The starting design, a 74-residue minibinder, laid its first two helices and the following loop against the target, a CoA-binding protein from Balneolales. All structures and effects on binding described here were computed, and none was measured.

Target sequence: MRATKELSKETDQVEQLLEKVQTIAVVGISRNRHRDSQYVARYLQNAGYKVVPVNPAADEILGEKSYPDLQSIPFPVDVVDIFRRPEDIPEVVDEALSINPKVIWLQLGTGDHPEEREKAASKNITFVQKRCIKVDHQFLIRPKKEKQAS

Starting design: QESEEEEEGGFILLFMFFLADFFLKFFKKAKISREEYIEYYALFLLLMDKMAEKFKKFPAPLEEEEEEEEEEEQ

The predicted pose of the binder on its target:
Amino acid sequence: MRATKELSKETDQVEQLLEKVQTIAVVGISRNRHRDSQYVARYLQNAGYKVVPVNPAADEILGEKSYPDLQSIPFPVDVVDIFRRPEDIPEVVDEALSINPKVIWLQLGTGDHPEEREKAASKNITFVQKRCIKVDHQFLIRPKKEKQAS
Amino acid sequence: QESEEEEEGGFILLFMFFLADFFLKFFKKAKISREEYIEYYALFLLLMDKMAEKFKKFPAPLEEEEEEEEEEEQ
């Protein structure tokens, strides 16, 4: 089917980027360990990525300093991984664009944002939506690393 | 009593992660080609997107955590 064929091509690109990135800012990460945002962040940390929480209501999440916004992060960020309501996404993407990451990633449930995709493309920033970074890593990266863990 | 984990608010996402674990184990045992693996995963991606679009709930904005809805007499 055409939709699955396009997703398969996107999936190859996602696999390549997940092999190259290291620092992942997680916007909208919750302090509640039962929320998907923290579950995903914890998975990424256990997988070896540097997770940078962005939550103005917390000083620390998962043993890492939490920043009130993306501009506060004093080092380069490879991926901005976003857990926010669909209506909040335009503003969050504008903030993410200002720090020039390699990837802006909209997690599942954030909606469809063609205008923001065009903004990211104009700056050569990879724009991913309608996928979960943890599930992509689990299906695409972790199987390739099994032998390294043994 | 309602201060325990918020399983009901995040239940659909935990279910999706459970399905991911299940399918991954199944695909490993089935020894399918990489092309088939990616194609089947694309179908699963579509399912996850549809389920999240319909059922995922985002937490209230952080600033509104303290607003407390009108305290009509409890």

In the first helix, Phe17 sat among target Asp36, Tyr39, Val40, Cys132, Lys134 and Val135. In the second, Tyr41 lay against target Val135, Phe139 and Leu140 and hydrogen-bonded to Asp136. Each variant was compared with the parent, the best design up to that point.

The first variant combined L24M and F58L. Leu24, in the first helix, touched target Gln138 and Phe139, while Phe58, in the loop, touched target Phe83, Arg84, Arg85, Gly109 and Thr110. Per the model, the pair probably did not alter affinity, and the parent was kept. Both new side chains retained those partners, suggesting that other hydrophobic residues could serve.

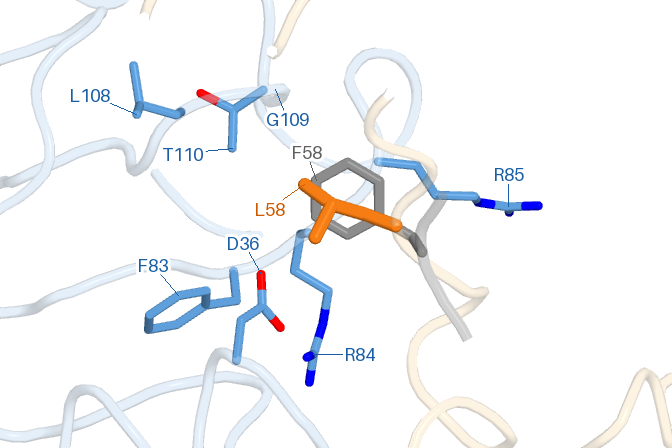
F58L near target Phe83, Arg84, Arg85, Gly109 and Thr110, with the old side chain gray, the new one orange and target residues blue. These views use one predicted model apiece and draw its polar contacts as dashes; the text goes by what most predictions agree on, which may be fewer bonds.

K57A and F58K changed the same loop, where Lys57 grazed target Arg35 beside the well-packed Phe58. With these edits, the binder was predicted to hold the target about as firmly, and the parent stayed. The pose shifted, leaving both new residues only brushing target Gly109. Binder Pro59 moved onto target Phe83 and Arg84, perhaps compensating for the lost ring.

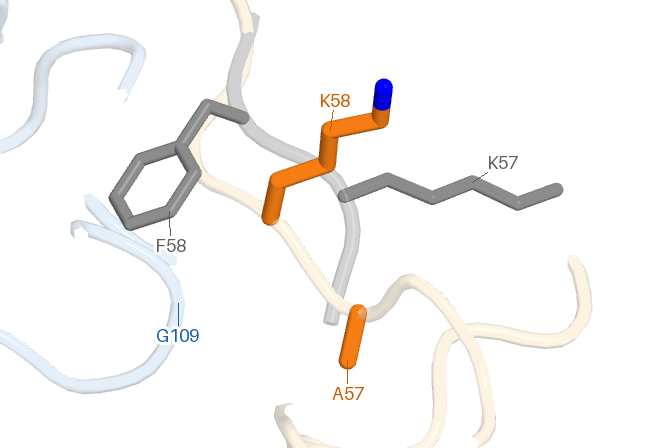
F58K and K57A near target Gly109, with the old binder laid onto the new pose.

L24F was paired with L45M, at a second-helix leucine that touched target Arg131. Incorporating them was not expected to alter affinity, so neither was kept. Phe24 extended to target Arg142 and Pro143, and Met45 to target Val135, but binder Ala20 and Ala42 lost contacts. The added reach brought no apparent net benefit.

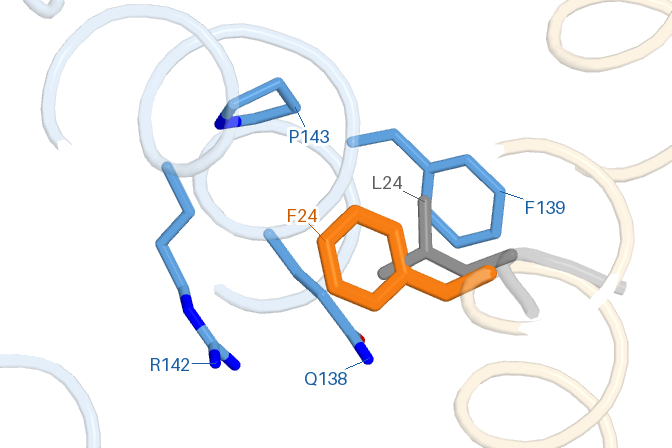
L24F with target Gln138, Phe139, Arg142 and Pro143.

G10N replaced a first-helix glycine that had no steady target contact. The prediction was that it strengthened binding, and this variant became the parent. Asn10 hydrogen-bonded to the backbone of target His34 and Asp36 and rested against Arg35. Its amide probably supplied a polar anchor that glycine, lacking a side chain, could not.

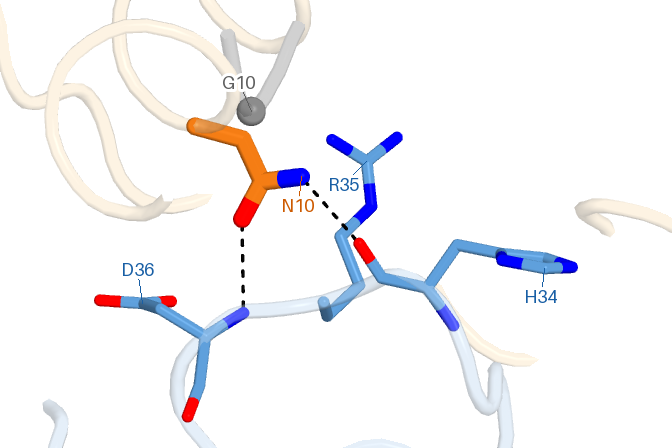
G10N with target His34, Arg35 and Asp36.

L14F and A42I enlarged a residue in each helix: Leu14 touched target Asp36 and Tyr39, and Ala42 touched target Thr4. Once they were introduced, the design became a far weaker binder in the model, and both were discarded. Ile42 reached target Thr4, Leu7 and Ser8, but the pose shifted, Phe14 had no steady partner and Asn10 lost its hydrogen bonds. Extra bulk at either position may have displaced the first helix.

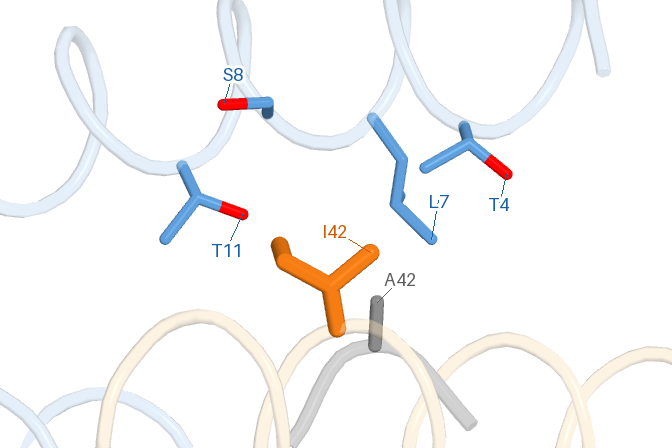
A42I with target Thr4, Leu7, Ser8 and Thr11.

The same two residues were next changed by L14M and A42E. Per the model, this pair probably boosted affinity, and both were carried forward. Flexible Met14 preserved the contacts with target Asp36 and Tyr39, while Glu42 touched target Leu7 and hydrogen-bonded to Ser8 and Thr11. Binder Asp21 also gained a salt bridge to target Lys134. A carboxylate suits hydroxyl partners, although the gain could not be assigned to either edit.

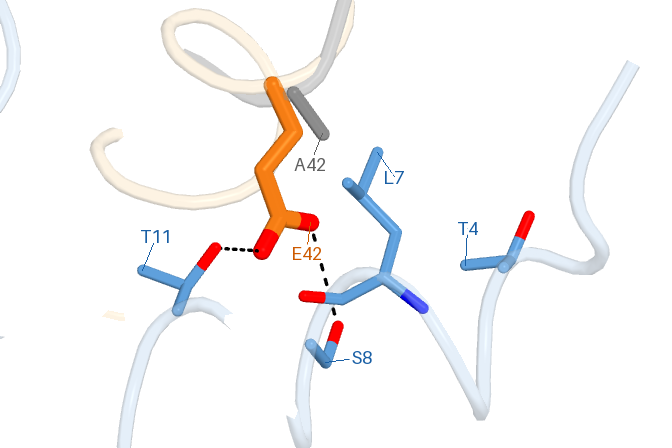
A42E with target Thr4, Leu7, Ser8 and Thr11.

E6R and Y41W altered Glu6, which grazed target Arg35, and Tyr41, which bonded to both the side chain and backbone of target Asp136. With them, the binder was predicted to hold the target less firmly, and the parent stood. Arg6 remained peripheral. Trp41 kept the hydrophobic contacts but lost the hydrogen bonds, so the missing hydroxyl was a plausible cause, though positive charge near target Arg35 may have contributed.

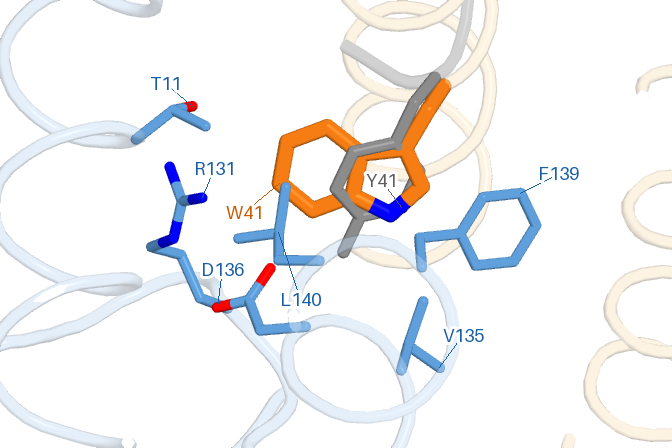
Y41W with target Val135, Asp136, Phe139 and Leu140.

Y41N revisited that tyrosine alongside A52S, at a second-helix alanine touching target Leu108. Incorporating these was expected to reduce affinity sharply, and they were dropped. Ser52 kept its contact. Asn41 bonded to target Asp136 and touched Phe139, but no longer reached Val135 or Leu140. Together, the two variants suggested that position 41 needed both a ring and a well-placed hydrogen-bonding group, although neither isolated it.

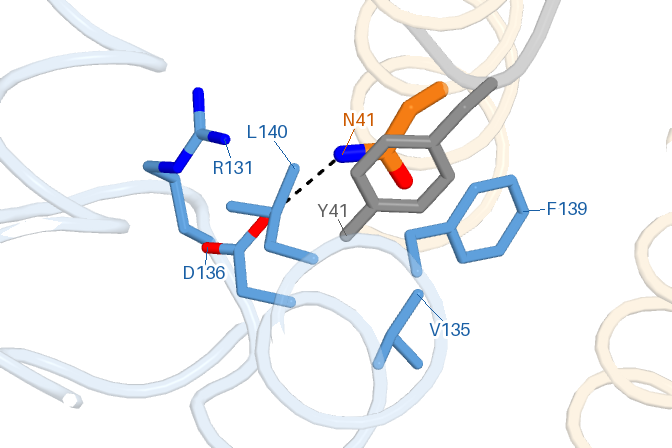
Y41N with target Val135, Asp136, Phe139 and Leu140.

E53K reversed the charge of a second-helix glutamate that lightly contacted target Lys130. The model indicated that it greatly weakened binding, so Glu53 was retained. Lys53 sat close to that like charge, the pose shifted, and binder Asp49 lost its salt bridge to the same target lysine. Repulsion was the likely cause, despite how little the original residue touched.

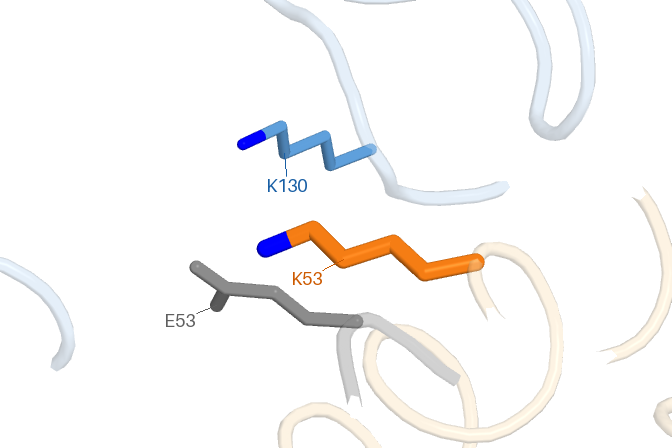
E53K near target Lys130, with the old binder laid onto the new pose.

M14R and E65Q replaced Met14, which lay against target Asp36 and Tyr39, and Glu65, a third-helix residue salt-bridged to target Arg31. Once they were introduced, the design became a weaker binder by prediction, and the parent was unchanged. Arg14 merely skimmed target His34, and Gln65 had no steady contact. Losing either the packing or the charge pair could have accounted for the decline.

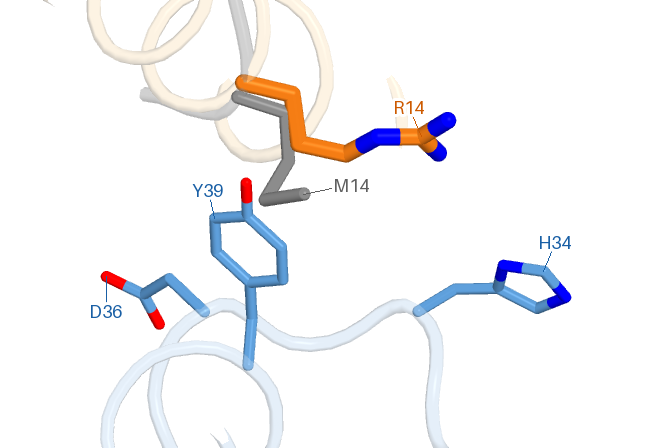
M14R with target His34, Asp36 and Tyr39.

E42S and D49L removed two second-helix acids: Glu42, bonded to target Ser8 and Thr11, and Asp49, which touched target Leu108 and paired with Lys130. Per the model, they probably left affinity about the same, and were not adopted. Ser42 touched target Thr4 and Leu7, while Leu49 kept the packing without the salt bridge. Binder Arg34 regained a bridge to target Asp12, possibly offsetting the losses. Neither acid appeared indispensable.

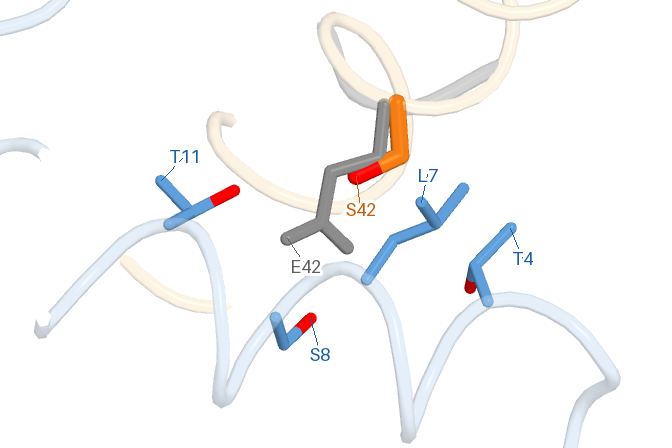
E42S with target Thr4, Leu7, Ser8 and Thr11.

E2R and F27L changed Glu2, near the N-terminus and without a steady contact, and Phe27, a first-helix residue against target Phe139. With them, the binder was predicted to hold the target more firmly, and this variant became the parent. Leu27 kept its partner, which binder Phe23 now also touched. Arg2 lay against target Arg35 despite their like charges, and binder Glu7 formed a salt bridge to that target arginine. These neighboring gains may have helped, but the contacts gave no clear explanation.

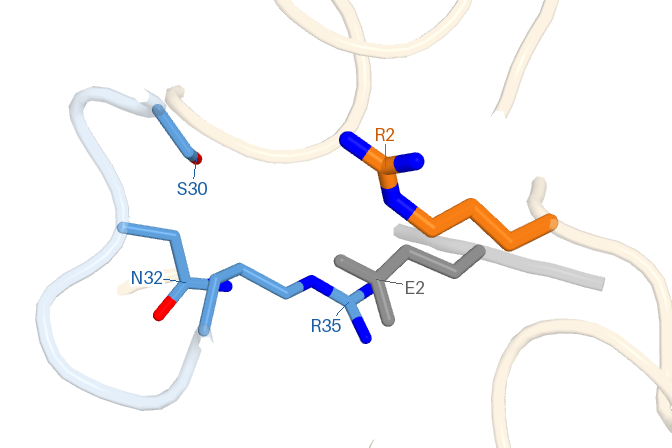
E2R with target Ser30, Asn32 and Arg35.

D21E and K28Q were both in the first helix, where Asp21 bonded to target Lys134 and Gln138, and Lys28 paired with target Glu146. Incorporating them was not expected to change affinity, and the parent was kept. The longer Glu21 retained target Gln138 but switched its salt bridge to Arg142. Gln28 only brushed target Pro143, suggesting that the lost charge pair mattered little.

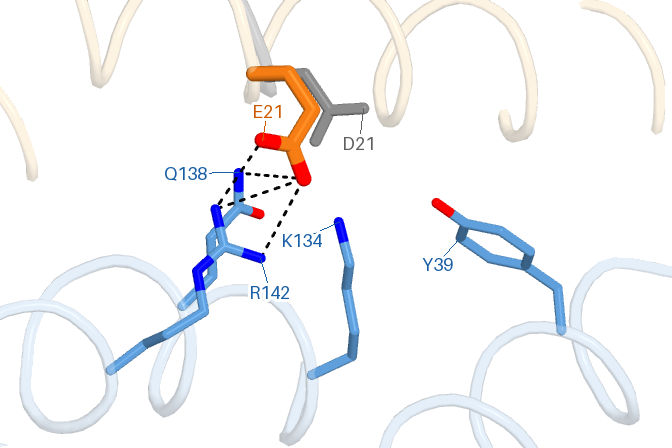
D21E with target Lys134, Gln138 and Arg142.

L24A and E68D shortened Leu24, against target Gln138 and Phe139, and Glu68, a third-helix residue grazing target Asn32. The prediction was that binding stayed about the same, so neither was carried forward. Ala24 still touched both partners, Asp68 paired with target Arg31, and binder Leu27 lost target Phe139. Position 24 again seemed tolerant of size, although the new bridge could have masked a cost.

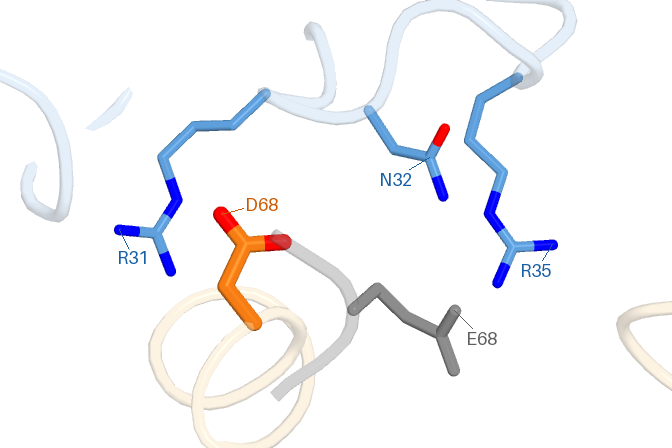
E68D with target Arg31, Asn32 and Arg35.

F17W enlarged the extensively packed Phe17, while L27F restored the original residue beside target Phe139. Once both were introduced, the design became a far weaker binder in the model, and they were rejected. Phe27 kept its contact, but Trp17 lost target Asp36 and Tyr39, and binder Asn10 and Glu7 lost their bonds to target His34 and Arg35, respectively. Since earlier parents had accommodated Phe27, an oversized ring at position 17 was the likelier main cause.

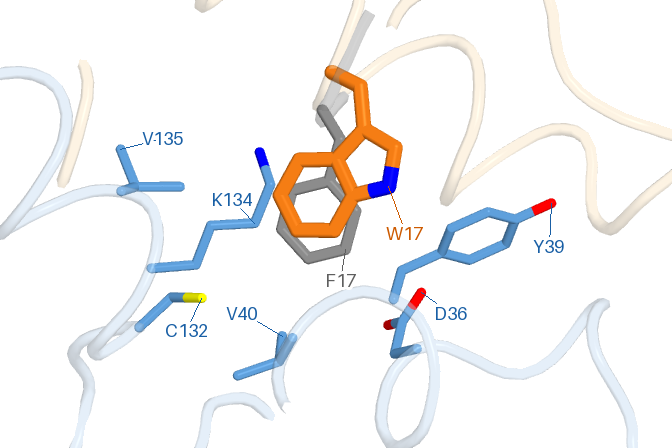
F17W with target Asp36, Tyr39, Val40, Cys132, Lys134 and Val135.

M48F replaced a second-helix methionine touching target Leu108 and Val135. Per the model, it probably did not alter affinity, and Met48 stayed. Phe48 had the same partners, so this hydrophobic patch apparently accepted either shape.

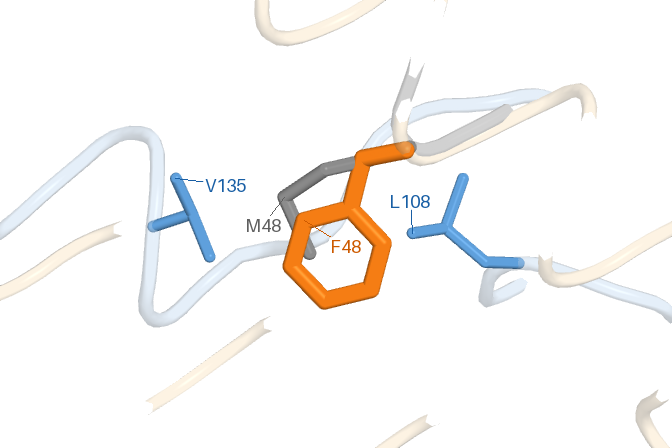
M48F with target Leu108 and Val135.

K28R exchanged the lysine paired with target Glu146 for another basic residue. With it, the binder was predicted to hold the target just as firmly, and the parent remained. Arg28 preserved the salt bridge and added contact with target Pro143, which evidently contributed little.

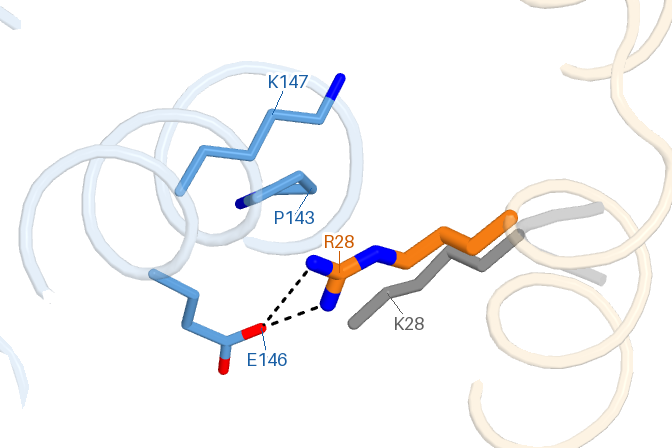
K28R with target Pro143, Glu146 and Lys147.

The best design overall carried E2R, G10N, L14M, F27L and A42E. It was predicted to bind far better than the start, with a confidently modelled interface.

Final design: QRSEEEEEGNFILMFMFFLADFFLKFLKKAKISREEYIEYYELFLLLMDKMAEKFKKFPAPLEEEEEEEEEEEQ

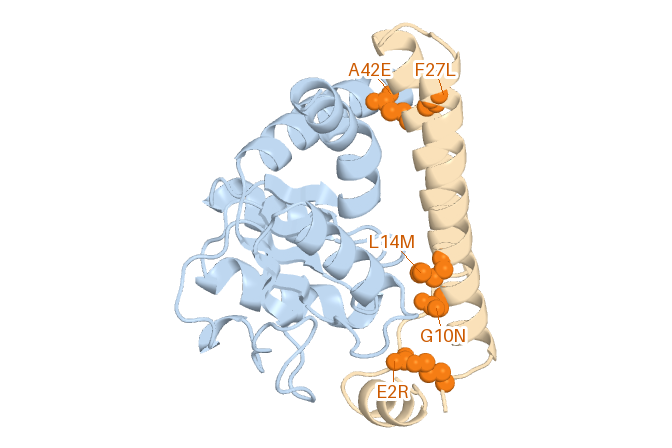
The final complex, with the target pale blue, the binder pale orange and side chains that differ from the start as orange spheres.

The predictions favored an interface built on binder Phe17, fitted between target Tyr39 and Val135, and Tyr41, which combined hydrophobic packing with hydrogen bonds to target Asp136. They favored asparagine at binder position 10 to engage the backbone of target His34 and Asp36, leucine or methionine at 14, and an acid at 53 near target Lys130. Glutamate suited position 42 without being essential, and Arg2 and Leu27 were favored as a pair. Binder positions 24, 28, 48 and 58 were more permissive. The clearest change to avoid was lysine at 53. Variants with tryptophan at 17, tryptophan or asparagine at 41, or phenylalanine or arginine at 14 were also disfavored, though each carried a second edit.